A tyrosine lay at the heart of the modelled site on TssJ, a type VI secretion system lipoprotein from Photorhabdus, between an exposed strand edge and a small hydrophobic patch. All structures and outcomes described here were computed, and none was checked by experiment.

Target sequence: MKNKTNFYNVIKRSFSVLLIIFLINGCSDSISNNEKRLQAIEQARPVYANNAIRLKMTADPQLNVFNNMPNSCTILIAQAEKREQLDKLLANPTLLRNLFAGTGATENILQLDNYVMMPGQSVSLHIDRAEQARYIALIAGYYPAPDSAHVRVLSLPLRLEQRGWWNKSWNAEFVPMNIDLMLGRYAITRSNVSAGNAGDEVIFPEQTAESDNRNLLRK

Starting minibinder, 92 residues: EPGDRIRVEATITITTADGVRQTNHYPLDLPRDVTPGERRQQRRQLLQQREALAAQEAYPRRRFADTADPASLAEALRQYEAFNDVIERLAQ

A model of the two together, with the target as the first chain:
């Protein structure tokens, strides 16, 4: 029997497979850096944070005009773990009407805040980020009912850091968010959103809120 | 341009024990000489603003119940009451 020859062939094939595995892993390391980054984003823990949502609102002196006069406008601020939980809220005009009236019940909404804006008012609000929250909706109660021009759905921001020398690793943490809303006569006329300090790499995961808002409010 | 105007402003700030500040600015700017129809419209607007002001006072009570500096909250509530009295007088 030729065991010696077969043994050398098995060893050569094993070394060839190990070499190929090393080469594949080397290429995978350069490609998997983006995958490690996405993993860190997915694994970021949405922990409770006091005053982590800083909402500045400025209302036009002709805020929410109907019957030829400016009117107050209630702003609902809803936090949820999943985007579809906000989408369901926004697709339910009876629930929204009740929430604006202060009588609705909310399932799957982690935190609901409301604030009544007067014509010409400006305010700086500090809102807690709810535990498990990954998304926030700002819903302006314009007459007769809010539509897509009156809603902003945002993902909560993450700061990314890359660490390590040989094998880079990614860390992602939720950070405080600044929102600056301009409330016009008939709609939200400006929304500026920022997070992090100068030099930080900050992302807002899955940033498709405006087109999705329009689809959700159409019935 | 119309003649005299009634201009009143309030800036109400609440500070938490850890130094976080919430600031509300309320401008009110009304023409003084108006027709009776315009005056009725002013009164409706002023009454609506009084209702909104009451709702805005309730927010810091809910939000900062455990964390507001008690002296700052008390002063802010006094300022809300004072501004509400001004609105009530203007609506008469």
């Amino acid at each position: 029997m030729k065991n010696k020859t077969n043994f050398y062939n098995v060893i050569k094939r094993s070394f060839s497979v190990l070499l190929i595995i090393f080469l594949i892993n080397g290429c995978s390391d350069s490609i998997s850096n983006n995958e490690k980054r996405l993993q860190a984003i997915e694994q970021a823990r949405p922990v409770y944070a006091n005053n982590a949502i800083r909402l500045k609102m400025t209302a036009d002196p002709q805020l929410n005009v109907f019957n030829n006069m400016p009117n107050s406008c209630t702003i609902l601020i809803a936090q949820a773990e999943k985007r579809e939980q906000l989408d369901k809220l926004l697709a339910n005009p009876t629930l929204l009407r009740n929430l604006f009236a202060g009588t609705g019940a909310t399932e799957n909404i982690l935190q609901l805040d409301n604030y009544v804006m007067m014509p010409g008012q400006s305010v700086s609000l500090h809102i807690d980020r709810a535990e498990q929250a990954r998304y926030i909706a700002l819903i302006a109660g314009y007459y007769p009912a809010p539509d897509s021009a009156h809603v902003r759905v945002l993902s909560l921001p993450l700061r990314l850091e890359q660490r390590g020398w040989w094998n880079k690793s990614w860390n992602a943490e939720f950070v405080p968010m600044n929102i600056d809303l301009m409330l016009g006569r008939y709609a939200i006329t400006r929304s500026n959103v920022s997070a992090g300090n100068a030099g930080d790499e900050v992302i807002f995961p899955e940033q498709t809120a405006e087109s999705d808002n329009r689809n959700l409010l159409r019935k | 341009e119309p003649g005299d105007r009634i201009r009143v402003e309030a800036t109400i700030t609440i500070t938490t024990a850890d130094g976080v500040r919430q600031t509300n600015h309320y401008p009110l700017d009304l023409p003084r000489d108006v027709t009776p129809g315009e005056r009725r419209q002013q009164r409706r607007q002023l009454l609506q603003q009084r209702e909104a002001l009451a709702a805005q006072e309730a927010y810091p009570r809910r939000r900062f119940a455990d964390t507001a500096d008690p002296a700052s909250l008390a002063e802010a509530l006094r300022q809300y009451e004072a501004f509400n009295d001004v609105i009530e007088r203007l609506a008469q």

The binder's second strand ran along that edge, its Thr23 and His25 pairing backbone to backbone with target Ser124 and Ser122. Its first helix covered the tyrosine, target Tyr115, and the patch formed by target Val116 and Met118. This design was the first lead, and each mutant was built from the current lead and compared with it.

The mutant H25S, Q56I scored far below the starting design. Binder Gln56, on the first helix, had hydrogen-bonded to target Gln121 and the backbone of Val116, which an isoleucine side chain cannot do. Serine could in principle have kept the backbone pairing of binder His25, but no reliable binding mode emerged to separate the two effects.

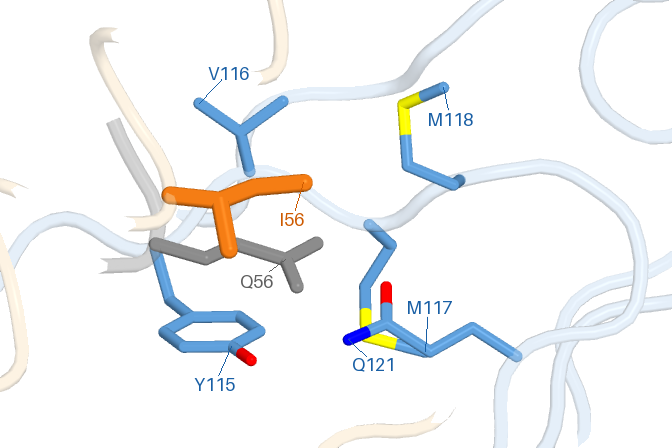
Q56I beside target Tyr115, Val116 and Gln121, with the old side chain gray, the new one orange and target residues blue. Only one of the repeated predictions is pictured each time, with dashes for its possible hydrogen bonds; the text goes by what most predictions agree on, which may be fewer bonds.

With Q22L and N24F, predicted affinity decreased sharply. On the binder's pairing strand, Gln22 had rested against target Leu125, while Asn24 had hydrogen-bonded to target Tyr115 and Gln121. The mutant could not be placed with confidence, perhaps because phenylalanine brought a bulky, nonpolar ring into a tight polar spot.

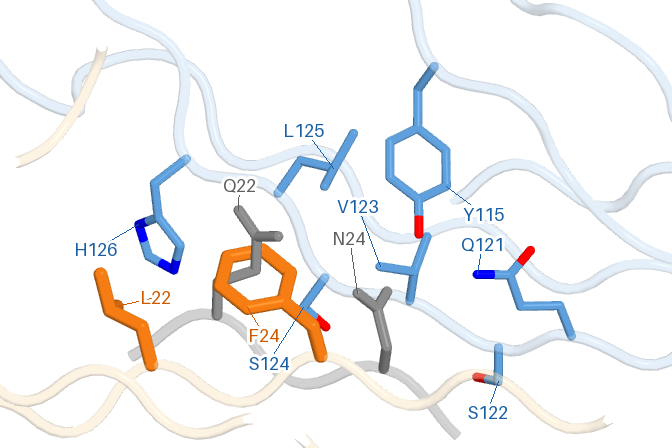
N24F and Q22L with target Tyr115 and the strand from Gln121 to His126.

N24Q with L53V was predicted to be very harmful. Glutamine kept the amide of binder Asn24 but carried it one carbon farther out, possibly overshooting target Tyr115 and Gln121. Valine shortened binder Leu53, which had only grazed target Met118, and is less suited to a helix. The complex was too uncertain to confirm either explanation.

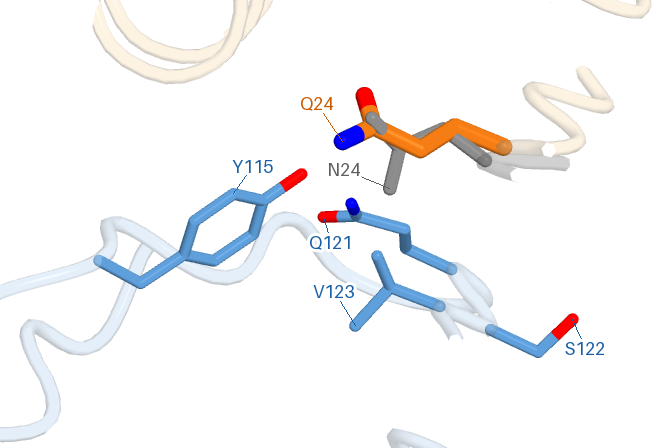
N24Q, laid onto the earlier pose, near target Tyr115, Gln121 and Val123.

Predicted affinity was lower for V20D, N24I and R63Q. Binder Val20 had leaned on target Asn51 and His126, and the helix residue Arg63 had bonded to that same region and formed a salt bridge with target Asp128. No dependable pose remained. Removing a positive charge and adding a negative one near an aspartate may have hurt, as may losing the amide of binder Asn24.

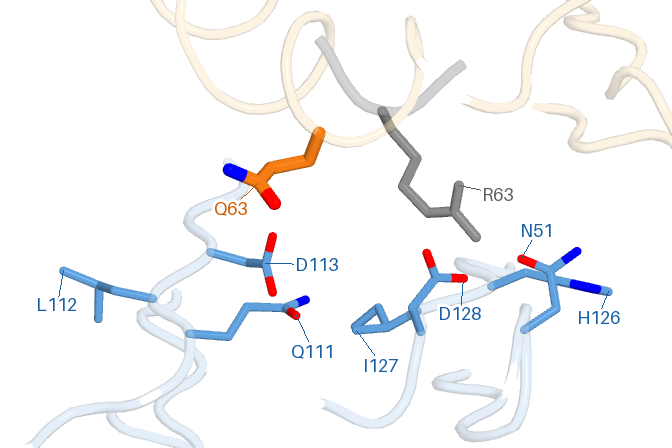
R63Q among target Asn51, Asp113, His126 and Asp128.

R21P plus Y59F was predicted to diminish binding. Binder Arg21 had used its backbone to hydrogen-bond to target His126, and proline, with no backbone NH, tends to disrupt strands. Binder Tyr59, lying against target Tyr115 and Leu125, lost only its hydroxyl. Proline seemed the likelier cause, although the mutant's placement was unresolved.

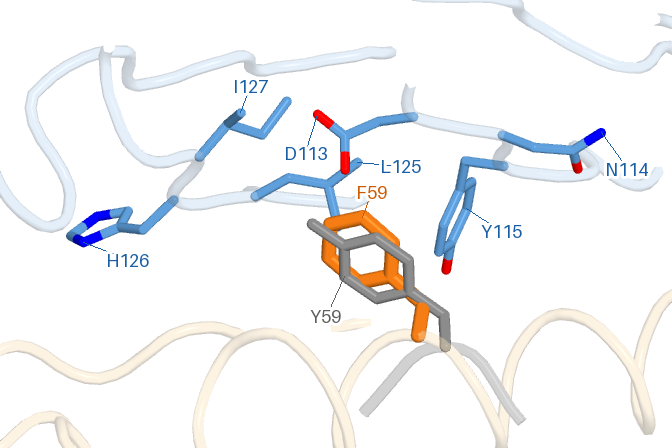
Y59F near target Asp113, Tyr115 and Leu125.

The mutant A10V, L77R scored below the current lead. Neither binder Ala10, in the first strand, nor Leu77, in the second helix, had touched the target consistently. The contacts therefore did not explain why a credible complex was lost, though an effect on the binder's own fold was possible.

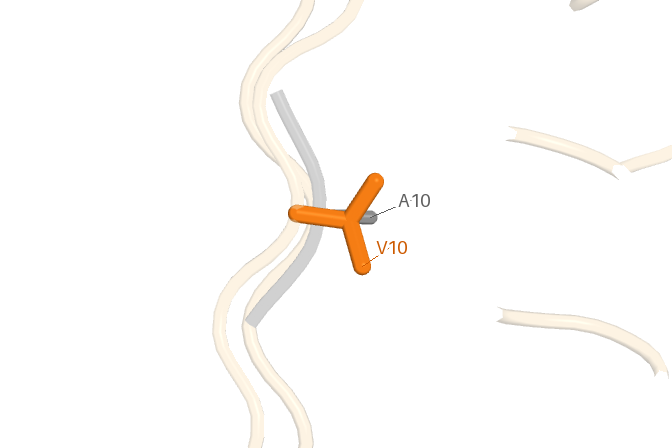
A10V, with no target residue close enough to draw.

With Q22V, T23V and N24S, predicted affinity increased. Binder Val22 still met target Leu125, Val23 kept the backbone pairing with target Ser124, and Ser24 retained the hydrogen bond to target Gln121, though not to Tyr115. Binder Arg21 exchanged its bond to target His126 for one to Asn51, and binder Leu53 settled against target Met118. Valines favor strands and may have steadied this one, while serine stayed small and polar. All three mutations were carried forward in the new lead.

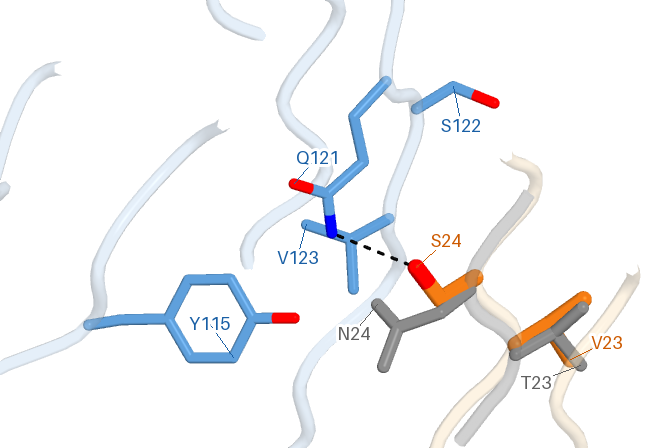
N24S and T23V opposite target Tyr115, Gln121, Ser122 and Val123.

Combining R21Q, Y26T and Q56I gave a much lower predicted affinity. Binder Arg21 had bonded to target Asn51, Tyr26 had covered target Met118 and Gln121, and Gln56 had bonded to target Tyr115, Gln121 and the Val116 backbone. As before, a mutant containing Q56I found no convincing pose, which hinted at a need for those polar links without isolating it.

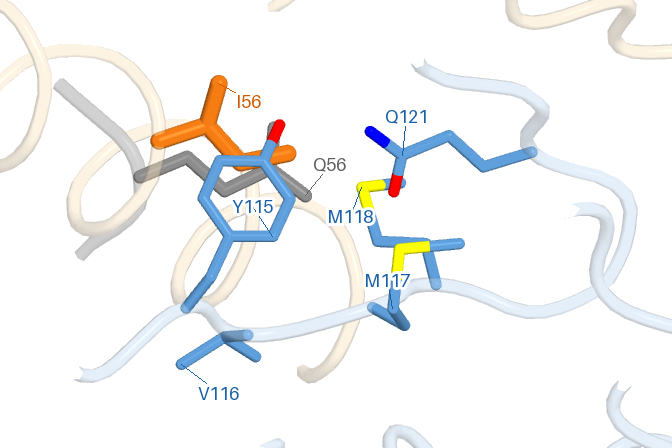
Q56I, laid onto the earlier pose, with target Tyr115, Val116, Met118 and Gln121.

R21N with H25R was predicted to be harmful. Binder Arg25 preserved the pairing with target Ser122, as a main-chain contact allows. The shorter Asn21, however, lost the bond to target Asn51 and merely brushed Ser124 and His126, while binder Val22 left target Leu125. Arginine's reach at position 21 probably mattered.

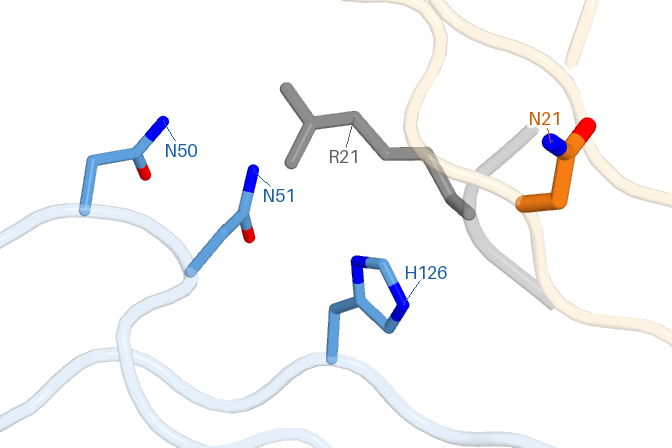
R21N beside target Asn50, Asn51 and His126.

The mutant E9T, P27A scored above the current lead. Binder position 9 had no lasting target contact before or after, and Ala27 only skimmed target Pro119 and Gly120, where proline had rested on Gly120. Binder Ser24 gained a bond to the backbone of target Ser122. Binder Val20 and Val22 moved onto target His126, while the links from Arg21 to target Asn51 and Val22 to target Leu125 lapsed. Removing the rigid proline may have let the strand readjust. Both mutations were kept.

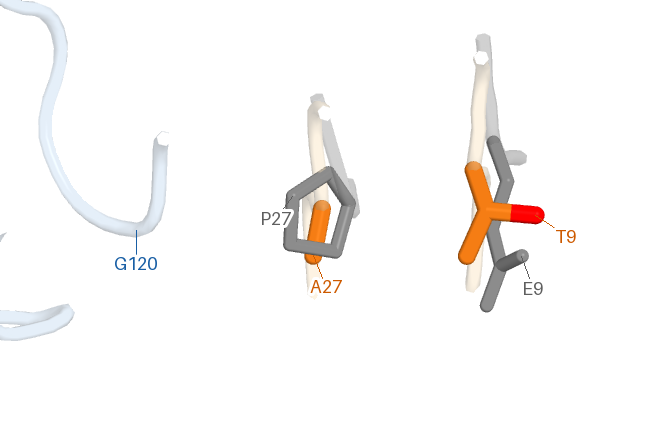
P27A and E9T, shown with target Gly120.

V22L, L53Y and Q56H together were predicted to diminish binding greatly. Binder Val22 had touched target His126, and Leu53 had touched target Met118, so larger side chains may have crowded both spots. Histidine's stiff ring might also have failed to reproduce the hydrogen bonds of binder Gln56. There was no trustworthy structure against which to check these ideas.

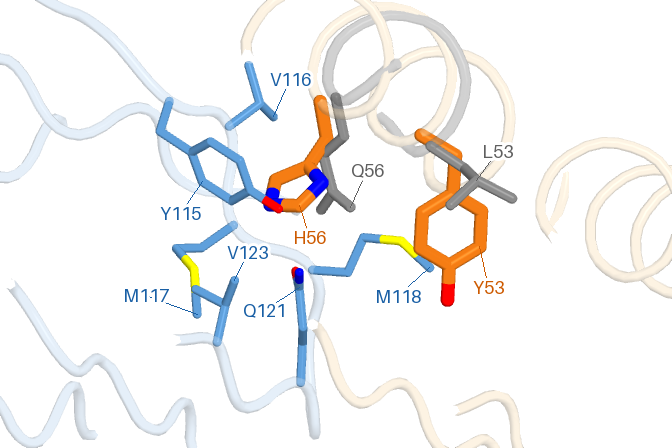
Q56H and L53Y, laid onto the earlier pose, near target Tyr115, Val116, Met118 and Gln121.

Y26H with L77R was predicted to boost binding. Binder His26 stayed against target Gln121 but gave up tyrosine's contact with Met118. Binder Arg21 regained target Asn51 and paired backbones with His126, while binder Val20 and Val22 left that histidine and Ser24 lost its bond to target Ser122. The smaller ring may have let the strand pair farther along, although an indirect effect of binder Arg77, which made no steady target contact, could not be excluded. Both mutations joined the lead.

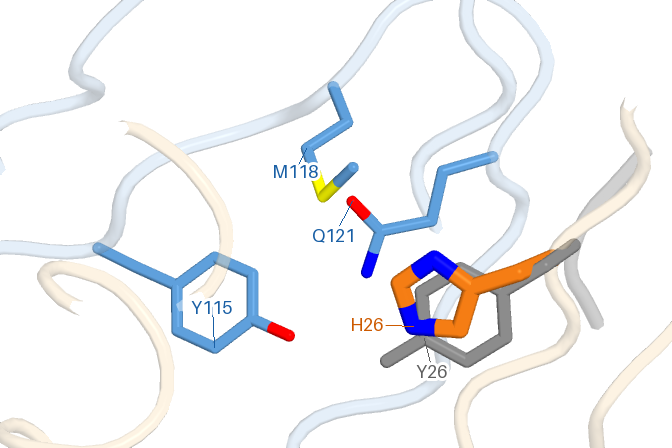
Y26H beside target Tyr115, Met118 and Gln121.

Predicted affinity decreased with H26Y and P60A. The binder adopted a different pose, in which its restored Tyr26 had no stable partner, whereas His26 had lain against target Gln121. Binder position 60 stayed clear of the target, but replacing its proline could have reshaped the first helix, so the reversion was not a clean test.

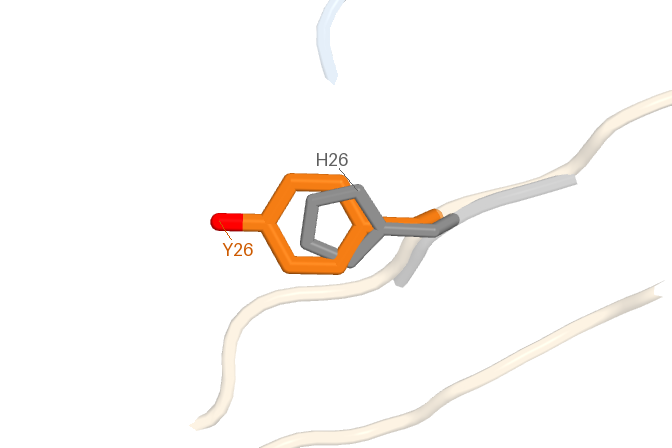
H26Y, with the old binder laid onto the new pose and no target residue close enough to draw.

For R21N with Q45T, predicted affinity was far lower. In the current lead, binder Arg21 had bonded to target Asn51 and the His126 backbone and formed a salt bridge with Asp128. Short, neutral asparagine kept only a faint touch on target His126. On the binder's helix, Thr45 scarcely reached target Met69 and Pro70, which Gln45 had covered. Lost reach at either position could have contributed.

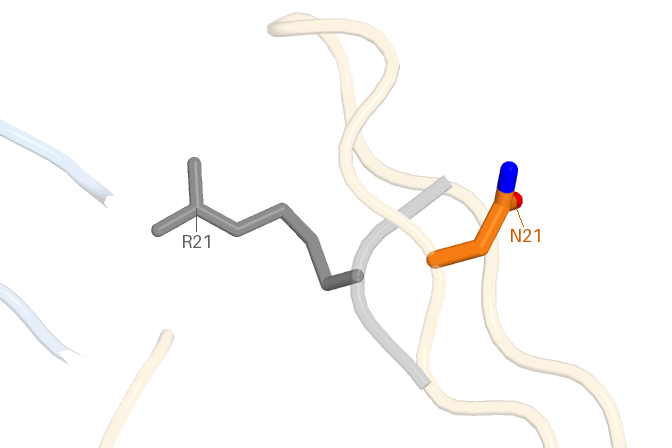
R21N, with the old binder laid onto the new pose and no target residue within drawing range.

The pair V22Q, H26Y was predicted to be strongly harmful. The binder shifted: its Gln22 bonded to target Asn114 and the Leu112 backbone, where valine had sat on Leu125, and its Tyr26 only grazed target Tyr115. Both residues came from the starting design, suggesting that at least one of their replacements helped hold the strand in place.

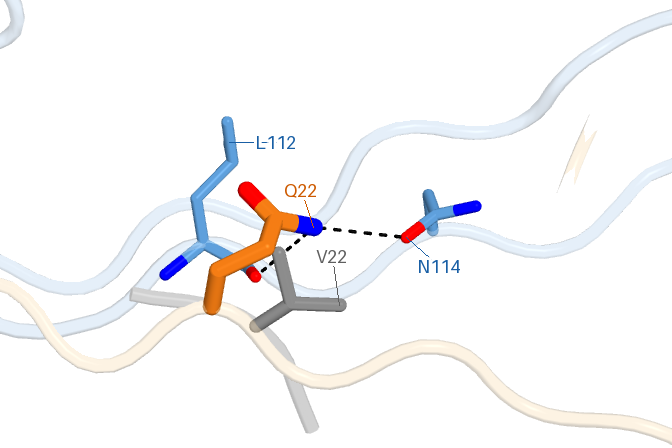
V22Q near target Leu112 and Asn114, with the old binder laid onto the new pose.

The mutant H26F, Y59F scored far below the current lead. In another altered pose, binder Phe26 hardly met target Tyr115, and Phe59 lay on target Ala101, whereas Tyr59 had covered Asp113 and Tyr115. Both mutations kept a ring but removed its polar atoms, which may have suited this partly polar surface less well.

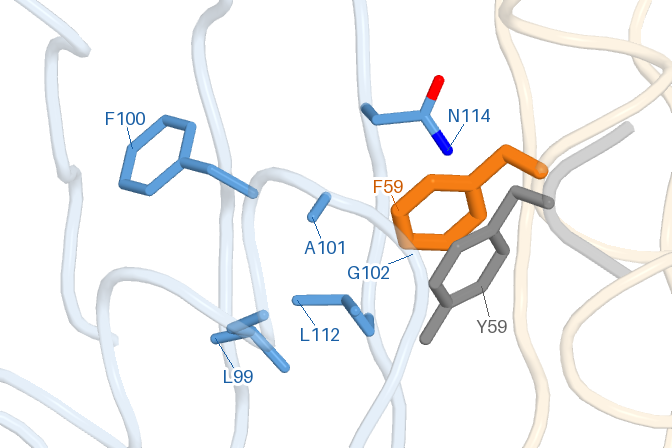
Y59F near target Phe100, Ala101, Leu112 and Asn114, with the old binder laid onto the new pose.

S24R with Y59H brought a large decrease in predicted affinity. Binder Ser24 had fitted against target Val123 and bonded to Gln121, in a space probably too small for arginine. Histidine also offered less surface than binder Tyr59 had presented to target Asp113 and Tyr115. No well-defined complex was obtained.

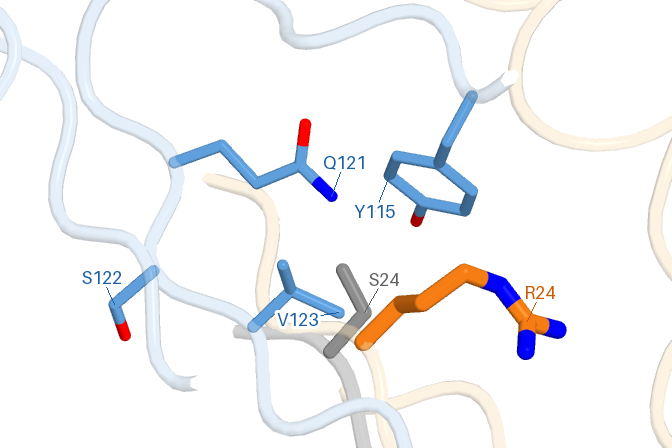
S24R, laid onto the earlier pose, among target Tyr115, Gln121, Ser122 and Val123.

The best design overall was the lead established by Y26H and L77R, which also carried E9T, Q22V, T23V, N24S and P27A. Its predicted affinity was far higher than that of the starting design, and its interface was modelled with confidence.

Final sequence: EPGDRIRVTATITITTADGVRVVSHHALDLPRDVTPGERRQQRRQLLQQREALAAQEAYPRRRFADTADPASLAEARRQYEAFNDVIERLAQ

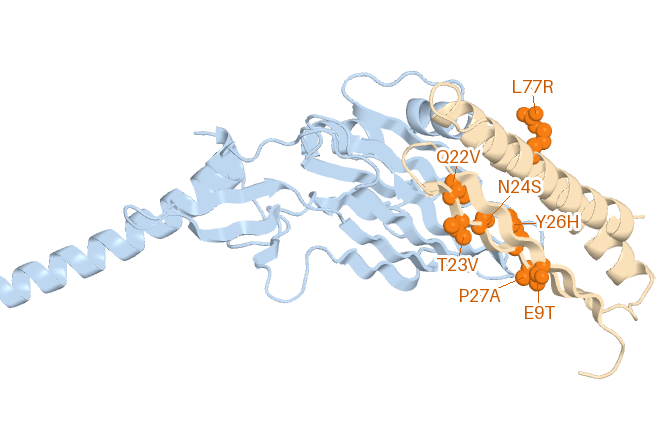
The final complex, with the target pale blue, the binder pale orange and side chains that differ from the start as orange spheres.

The predictions favored a binder that extended the target's sheet, with binder positions 21, 23 and 25 pairing to the backbones of target His126, Ser124 and Ser122. Along that strand they preferred a long, positive Arg21 reaching target Asn51 and Asp128, valines at 22 and 23, and a small, polar Ser24 and a compact His26 beside target Gln121. On the helix, the favored design used the amide of Gln56 to link target Tyr115, Val116 and Gln121, and the ring of Tyr59 to cover target Asp113 and Tyr115. Its nonpolar Ala52, Leu53 and Ala55 lay over target Met118 and Val116, while its Gln41, Gln45 and Gln48 met the target loop from Asn68 to Asn71.

Because every mutant combined mutations, each single-position preference remained an inference. With that caution, the predictions favored avoiding larger side chains at binder position 24, shorter ones or proline at 21, and any replacement of Gln56 or Tyr59. They generally disfavored trading a well-placed polar group for hydrophobic bulk.